# Side-chain changes in a minibinder against a bacterial RES domain-containing protein

The target was a RES domain-containing protein from bacteria.

Target sequence: MIVYRVANVKYKDSTLSGIGAEKVGGRWNSVGTRAVYCSENISLALLEYYVHSENIAYLPKKILIAKIKFPDEFVIEELDELPERWSQYPYSSKTTKVFTEVAKDINRFALKVPSTIVSLESNIILNPLFKEFGKVQIVEFIELPINDRLKKDKH

Starting binder sequence: MEELIEELHDEKMGNHYSEALWIIKAELVKEIRRVAPYLSKEQTIKSLIKTAKRLMKRYKGDAQLYGAAKVALEAAEKLLKRERARLAAQ

Predicted starting complex, target first:
């Protein structure tokens, strides 16, 4: 199975570490929990990247996307029900606990969650402490330029 | 100025799955825009260090915003070391 994540050009080797999410938390993980946030497709990964910038004109000129592959037999869990206010900020403990509980179990690989950006599409959160996580591979880094029209500052 | 903002992004301020990090980065960008026309790059980075420390105090009760402010401090400290090394090599 293939998933995508925008990588940090300077810290490519940390793409699968989950340390960034451990330091600052996220919608689905608490601070102190490692989590690797990925998207089902490249366009969703780009949209998630763009909406988390106060001004797209200040983004780097090029984007690095990690193409991540893992065995099809790895289980990706889904939510039976969405927590109340799951799509809101500030994040509630009801969402930040969800992947935090998954990540405590070395036998649990991943959780599929809805995107707040494209609600019919999903992000996939990987547990870097999963016992077979060594089988998760970055098969390619895809370099994409940011369109200059998107970076144009209005003045 | 845009160079410094891009350097912050590359120093782990570009986590696109964190609203807290986006909020803190926006505060640092505001500070850059306020002082960079009047200060050296080194002095601007020193102002970012002060700003990050203030944000850590402000958000002490919010684990994600506090964590994001701490990442901002670490990023600015790395940029200060890099700038000082560049100046010393001249």
């Amino acid at each position: 199975m293939i998933v995508y994540r925008v990588a940090n050009v300077k810290y490519k080797d940390s793409t699968l570490s989950g340390i960034g999410a451990e330091k600052v938390g996220g919608r689905w993980n608490s601070v102190g929990t490692r989590a690797v946030y990925c998207s089902e497709n490249i366009s969703l990964a780009l949209l998630e990247y763009y909406v988390h910038s106060e001004n797209i004109a200040y983004l780097p000129k090029k984007i690095l996307i990690a193409k991540i592959k893992f065995p099809d037999e790895f289980v990706i869990e889904e939510l039976d029900e969405l927590p109340e206010r799951w799509s809101q900020y500030p994040y509630s403990s009801k969402t930040t606990k969800v992947f935090t509980e998954v990540a405590k179990d070395i036998n649990r690989f991943a959780l599929k969650v809805p995107s707040t950006i494209v609600s019919l599409e999903s992000n996939i959160i990987l547990n870097p402490l999963f016992k077979e996580f060594g089988k998760v591979q970055i098969v390619e880094f895809i370099e994409l330029p940011i369109n200059d029209r998107l970076k144009k500052d209005k003045h | 100025m845009e160079e410094l903002i891009e350097e912050l992004h590359d120093e782990k301020m570009g986590n696109h799955y964190s609203e807290a990090l986006w909020i803190i980065k926006a505060e640092l960008v505001k500070e850059i825009r306020r002082v960079a026309p009047y200060l050296s790059k080194e002095q601007t980075i020193k102002s970012l260090i002060k700003t990050a420390k203030r944000l850590m105090k402000r958000y002490k009760g919010d684990a994600q915003l506090y964590g994001a402010a701490k990442v901002a401090l670490e990023a600015a400290e790395k940029l200060l070391k890099r700038e000082r090394a560049r100046l010393a090599a001249q």

All structures and binding effects described here were inferred by computation, not observed in experiments.

## Candidate 1: K25M

Variant K25M had a predicted target affinity similar to that of the incumbent, the starting design. In binder helix 2, lysine had only grazed target E54 and L59, whereas methionine lay against target I56. That hydrophobic pairing came with a shifted pose and a mix of gained and lost contacts elsewhere. The change was not kept.

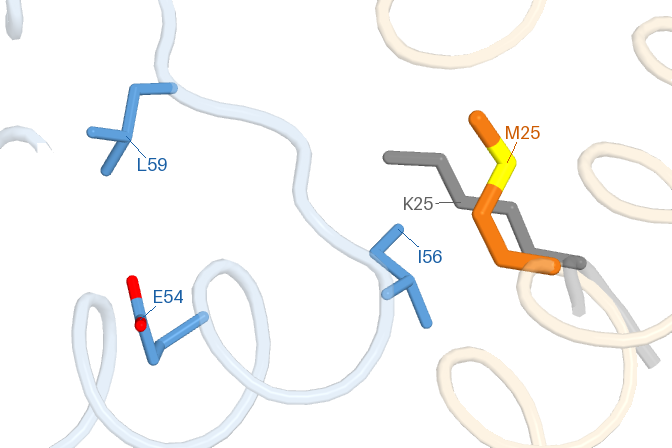
Binder K25M near target E54, I56 and L59, with the old side chain in gray, the new one in orange and target residues in blue. Here and below, any dashes link polar atoms that lie close in one sampled model; a bond that most other predictions lack is treated as absent in the text.

## Candidate 2: E19D and A63Q

For the E19D/A63Q variant, predicted affinity fell far below the incumbent's. Binder E19, in helix 2, had rested against target H52, Y89 and Y91, with a backbone hydrogen bond to Y91. Binder A63, in helix 4, had touched target V31. Aspartate may have been too short or glutamine too bulky, but the complex could not be modelled reliably. Both were discarded.

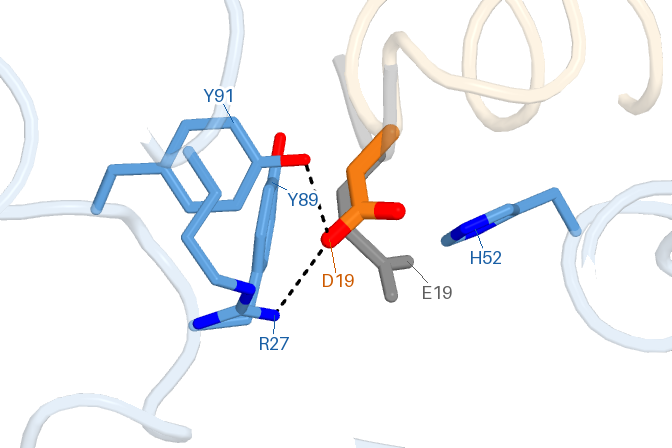
Binder E19D with target R27, H52, Y89 and Y91.

## Candidate 3: I5E and E74I

Relative to the incumbent, I5E with E74I gave a poorer predicted binder. In helix 1, glutamate largely lost isoleucine's contact with target Y58. In helix 4, isoleucine could not replace glutamate's salt bridge to target K23. Either loss could have mattered, and neither change was kept.

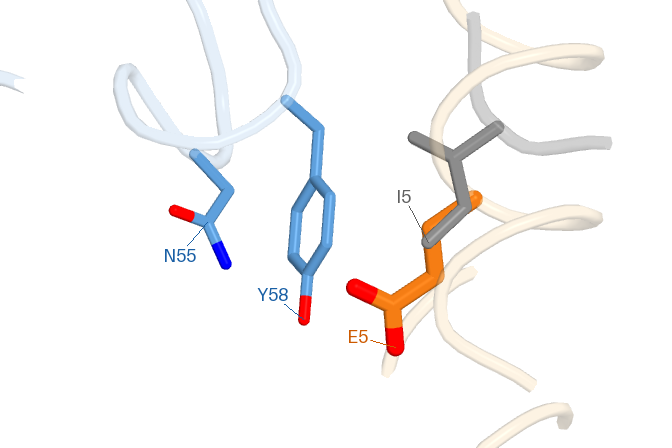
Binder I5E with target N55 and Y58.

## Candidate 4: K78W

Variant K78W had lower predicted affinity than the incumbent. The helix 4 lysine had hydrogen-bonded to target Y11, which tryptophan only brushed. A flexible polar side chain apparently suited this spot better than a rigid ring, although contacts also changed elsewhere. Lysine stayed.

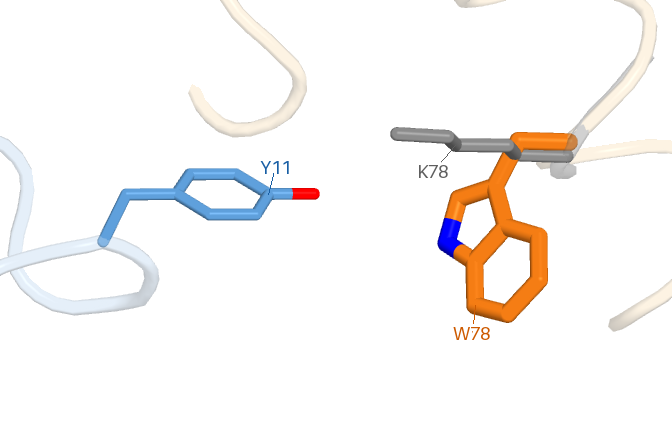
Binder K78W beside target Y11.

## Candidate 5: Y17R

For the Y17R variant, predicted affinity stayed level with the incumbent's. Like the tyrosine in this binder loop, arginine lay along target Y37 and E48 and hydrogen-bonded to target S39. It also bonded to target N123. Its length and hydrogen-bond donors seemed to substitute for tyrosine without a net advantage, so the incumbent stood.

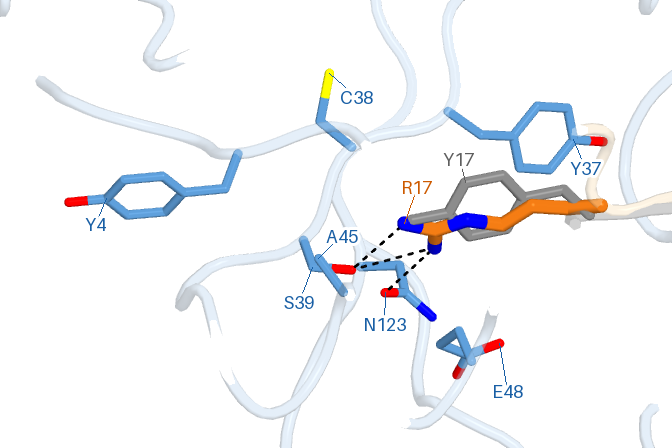
Binder Y17R among target Y37, S39, E48 and N123.

## Candidate 6: H16R and R33V

Relative to the incumbent, H16R with R33V gave a far poorer predicted binder. Binder loop residue H16 had nestled against target V6, E48 and Y49, and binder R33, in helix 2, had hydrogen-bonded to target Y58. Arginine might not have fitted the histidine's space, and valine's side chain cannot hydrogen-bond. With no trustworthy binding arrangement, the cause remained open. Both were dropped.

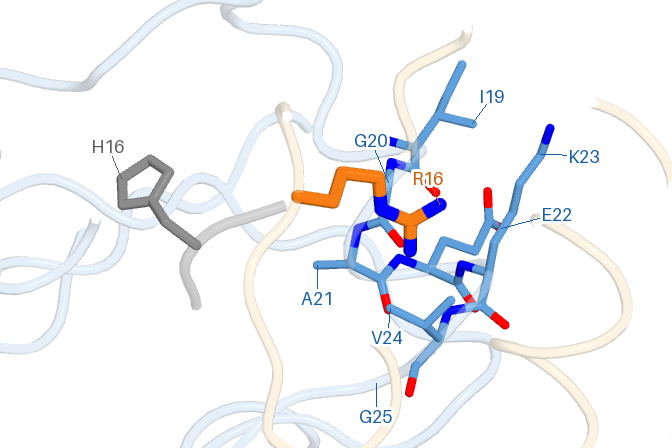
Binder H16R, laid onto the earlier design's pose, near target residues I19 to G25.

## Candidate 7: H9M and Y17H

Variant H9M/Y17H had lower predicted affinity than the incumbent. Binder H9, in helix 1, had hydrogen-bonded to target Y49 and touched target P60, while methionine only skimmed target Y58. At binder position 17, histidine left target Y37, S39 and E48 for Y49 and H52. Both sites lost their original partners, so neither change could be singled out, and neither was kept.

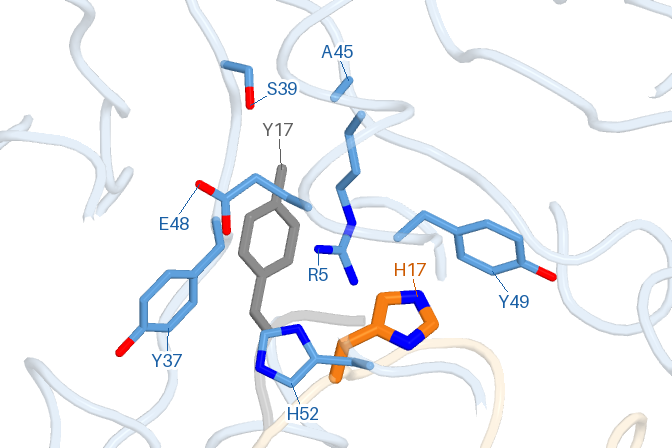
Binder Y17H with target Y37, S39, E48, Y49 and H52.

## Candidate 8: H9L and A63P

For the H9L/A63P variant, predicted affinity dropped sharply from the incumbent's, and the binder could not be placed with confidence. Leucine lacked the polar ring that had bonded to target Y49. Proline, replacing the alanine beside target V31, may have disturbed the backbone of binder helix 4. The pair was discarded.

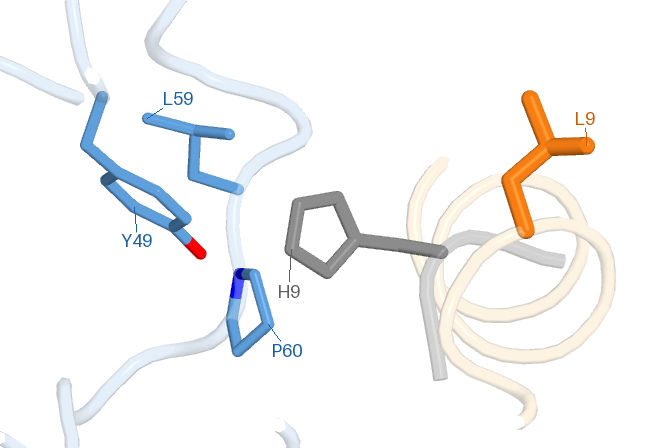
Binder H9L, laid onto the earlier design's pose, with target Y49, L59 and P60.

## Candidate 9: S18N

Relative to the incumbent, S18N gave a poorer predicted binder. The loop serine had made only glancing contact with target V24, G25, H52 and Y91. Asparagine pressed against V24 and hydrogen-bonded to the G25 backbone, while binder A63 lost target V31. The local gains did not explain the decline. Serine stayed.

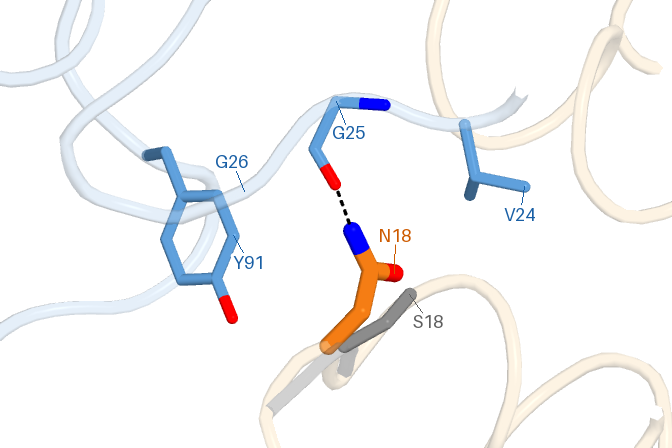
Binder S18N with target V24, G25, G26 and Y91.

## Candidate 10: D10T

Variant D10T had far lower predicted affinity than the incumbent and no dependable docked structure. Binder D10, at the end of helix 1, had made a backbone hydrogen bond with target N8. Threonine removed a negative charge near target K10, and its branched side chain may have distorted the helix end. The change was rejected.

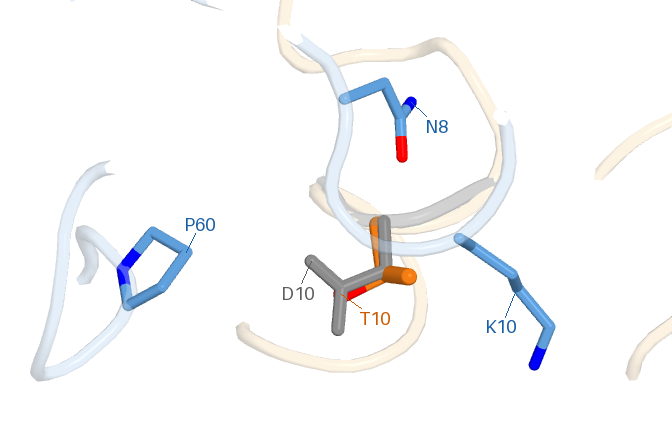
Binder D10T, laid onto the earlier design's pose, with target N8, K10 and P60.

## Candidate 11: E19M and Q64L

For the E19M/Q64L variant, predicted affinity fell steeply from the incumbent's, and the binding mode became uncertain. Binder Q64, in helix 4, had lain against target V24, G25 and Y91 and hydrogen-bonded to the G26 backbone, which leucine's side chain cannot do. Methionine removed the charge beside target H52, Y89 and Y91. Losing polarity at either site could have been responsible. Neither change was kept.

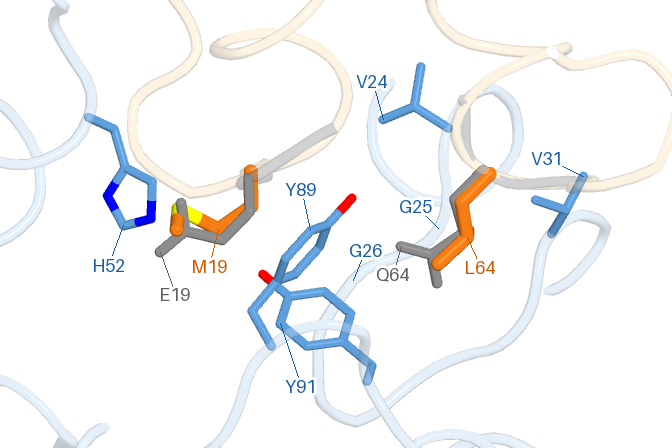
Binder Q64L and E19M, laid onto the earlier design's pose, with target V24, G25, G26, H52, Y89 and Y91.

## Candidate 12: I23V and A26Y

Relative to the incumbent, I23V with A26Y gave a much poorer predicted binder, with no reliable bound model. In binder helix 2, I23 had touched target Y89 and A26 had sat against target E54. Valine may have fallen short of its partner, or tyrosine may have crowded a space suited to a methyl group. Both were dropped.

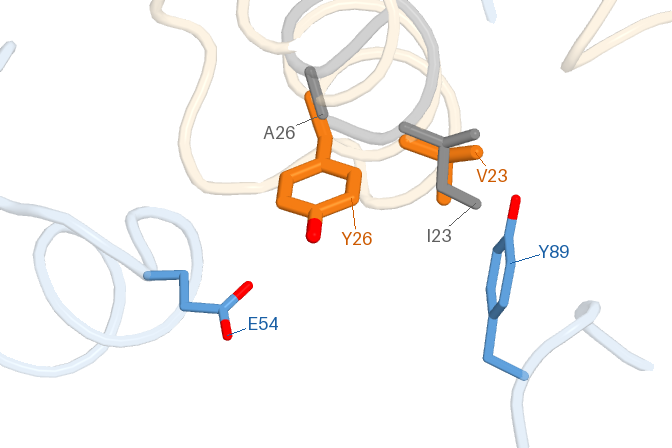
Binder I23V and A26Y with target E54 and Y89.

## Candidate 13: W22T

Variant W22T had about the same predicted affinity as the incumbent. The helix 2 tryptophan had covered target H52, S53 and E54, whereas threonine hydrogen-bonded to the H52 backbone. Binder H9 also moved from target Y49 and P60 to Y58. The large ring seemed dispensable, perhaps because new polar contacts compensated, but the incumbent stood.

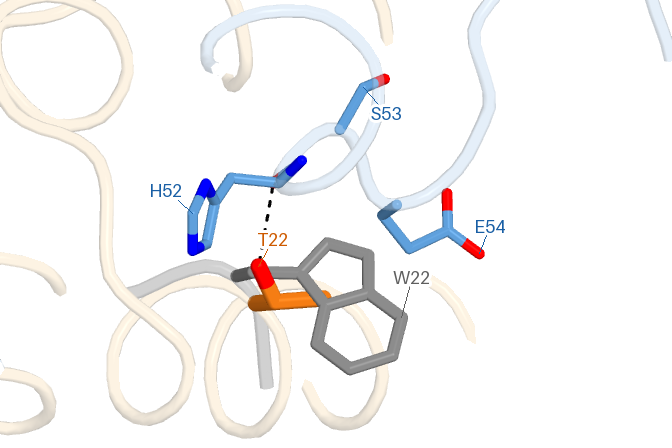
Binder W22T with target H52, S53 and E54.

## Candidate 14: Y17S

For the Y17S variant, predicted affinity stayed level with the incumbent's. Serine gave up tyrosine's contacts with target Y37, S39 and E48 and hydrogen-bonded to target H52. The pose shifted, and binder N15 engaged target R5 and N8, possibly offsetting the loss. The change was not adopted.

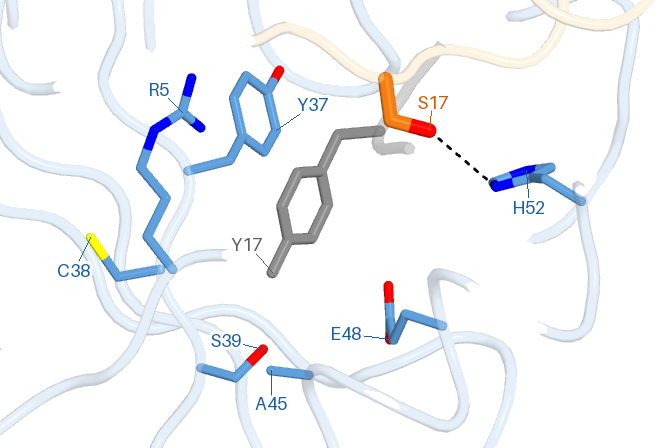
Binder Y17S with target R5, Y37, S39, E48 and H52.

## Candidate 15: A68V

Relative to the incumbent, A68V gave a far poorer predicted binder, whose position on the target was unresolved. The helix 4 alanine had lightly touched target V24. Valine's extra bulk may have crowded that residue or the binder's own helices. Alanine stayed.

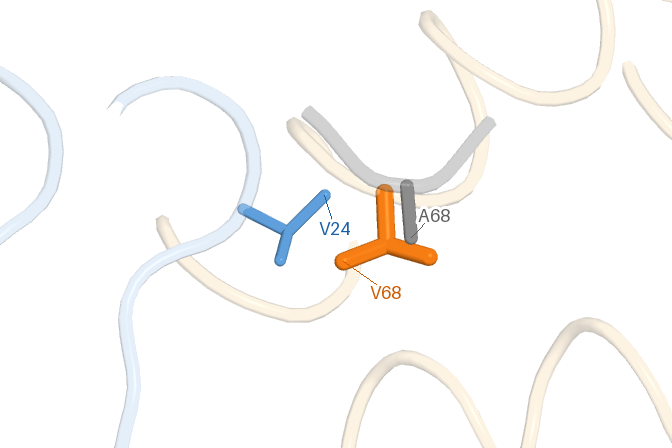
Binder A68V beside target V24.

## Candidate 16: E11R and E74D

Variant E11R/E74D had far lower predicted affinity than the incumbent and yielded no credible complex. Binder loop residue E11 had formed a salt bridge with target K10 and a hydrogen bond with target Y11. Arginine would put like charges together there, while aspartate at binder position 74 would have less reach toward target K23. The two effects could not be separated, and both changes were discarded.

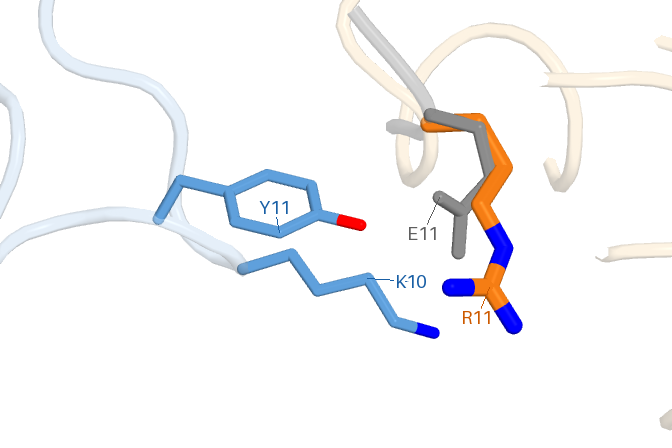
Binder E11R, laid onto the earlier design's pose, with target K10 and Y11.

## Candidate 17: L21N

For the L21N variant, predicted affinity rose above the incumbent's. In helix 2, leucine had scarcely reached target V24, whereas asparagine settled against it. Binder G14 and N15 gained hydrogen bonds with target N8, N15 also bonded to target R5, and binder K12 no longer sat near the like-charged target K23. The benefit may therefore have come from resettling the neighbouring binder loop. This candidate became the incumbent.

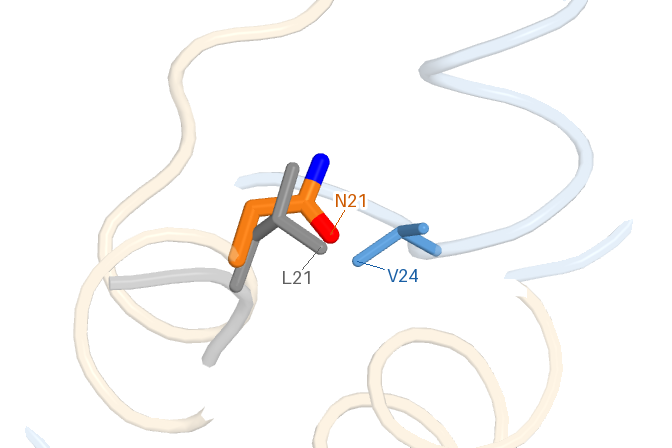
Binder L21N beside target V24.

## Candidate 18: N15D and A89K

Relative to the new incumbent, N15D with A89K gave a better predicted binder. Binder loop residue N15 had hydrogen-bonded with target R5, N8, Y11 and S14. In a shifted pose, aspartate instead formed a salt bridge with R5 and touched target A21. Binder position 89, in helix 4, had no lasting target contact as either alanine or lysine. The new charge pair was the likelier explanation, though it was not tested alone. Both changes were kept.

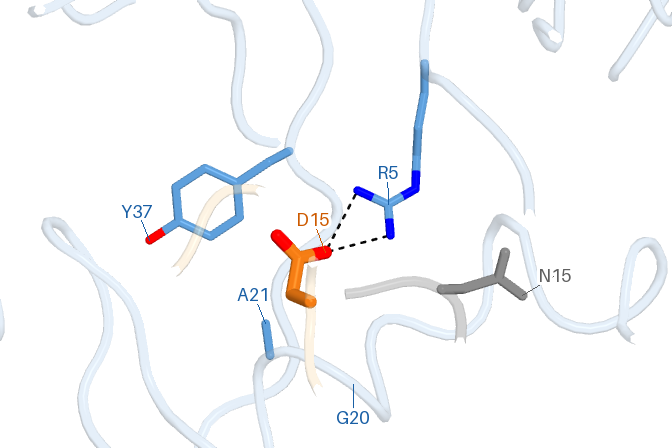
Binder N15D, with the old binder laid onto the new pose, near target R5, G20, A21 and Y37.

## What the predictions favor

The best design combined L21N, N15D and A89K. It had a confidently modelled interface and was predicted to bind far better than the start.

Final binder sequence: MEELIEELHDEKMGDHYSEANWIIKAELVKEIRRVAPYLSKEQTIKSLIKTAKRLMKRYKGDAQLYGAAKVALEAAEKLLKRERARLAKQ

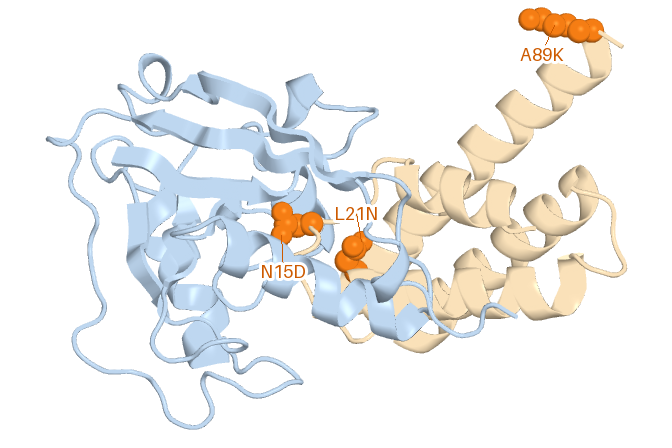
The whole final complex, with the target in pale blue, the binder in pale orange and side chains that differ from the start as orange spheres.

The predictions favor acidic binder residues facing the target's basic ones: D15 at target R5, and E11 at target K10 and Y11. They also favor aspartate over threonine at binder position 10, near target N8. Around target V24, they favor compact binder residues: asparagine at 21, serine at 18 and alanine at 68.

Other contacts in the final model came from binder I5 against target Y58, binder H9 and H16 against target Y49, binder E19 and I23 against target Y89, and binder Q64 bonded to the target G26 backbone. Binder R33 reached the backbone of target I56 and A57. Keeping this mix of hydrophobic and hydrogen-bonding side chains is the cautious choice, although these positions were only ever changed in pairs. Binder positions 17, 22 and 25 tolerated quite different side chains without predicted gain.

The predictions argue against enlarging binder S18 or A68, placing threonine at 10 or tryptophan at 78, and, less certainly, putting a positive charge opposite target K10.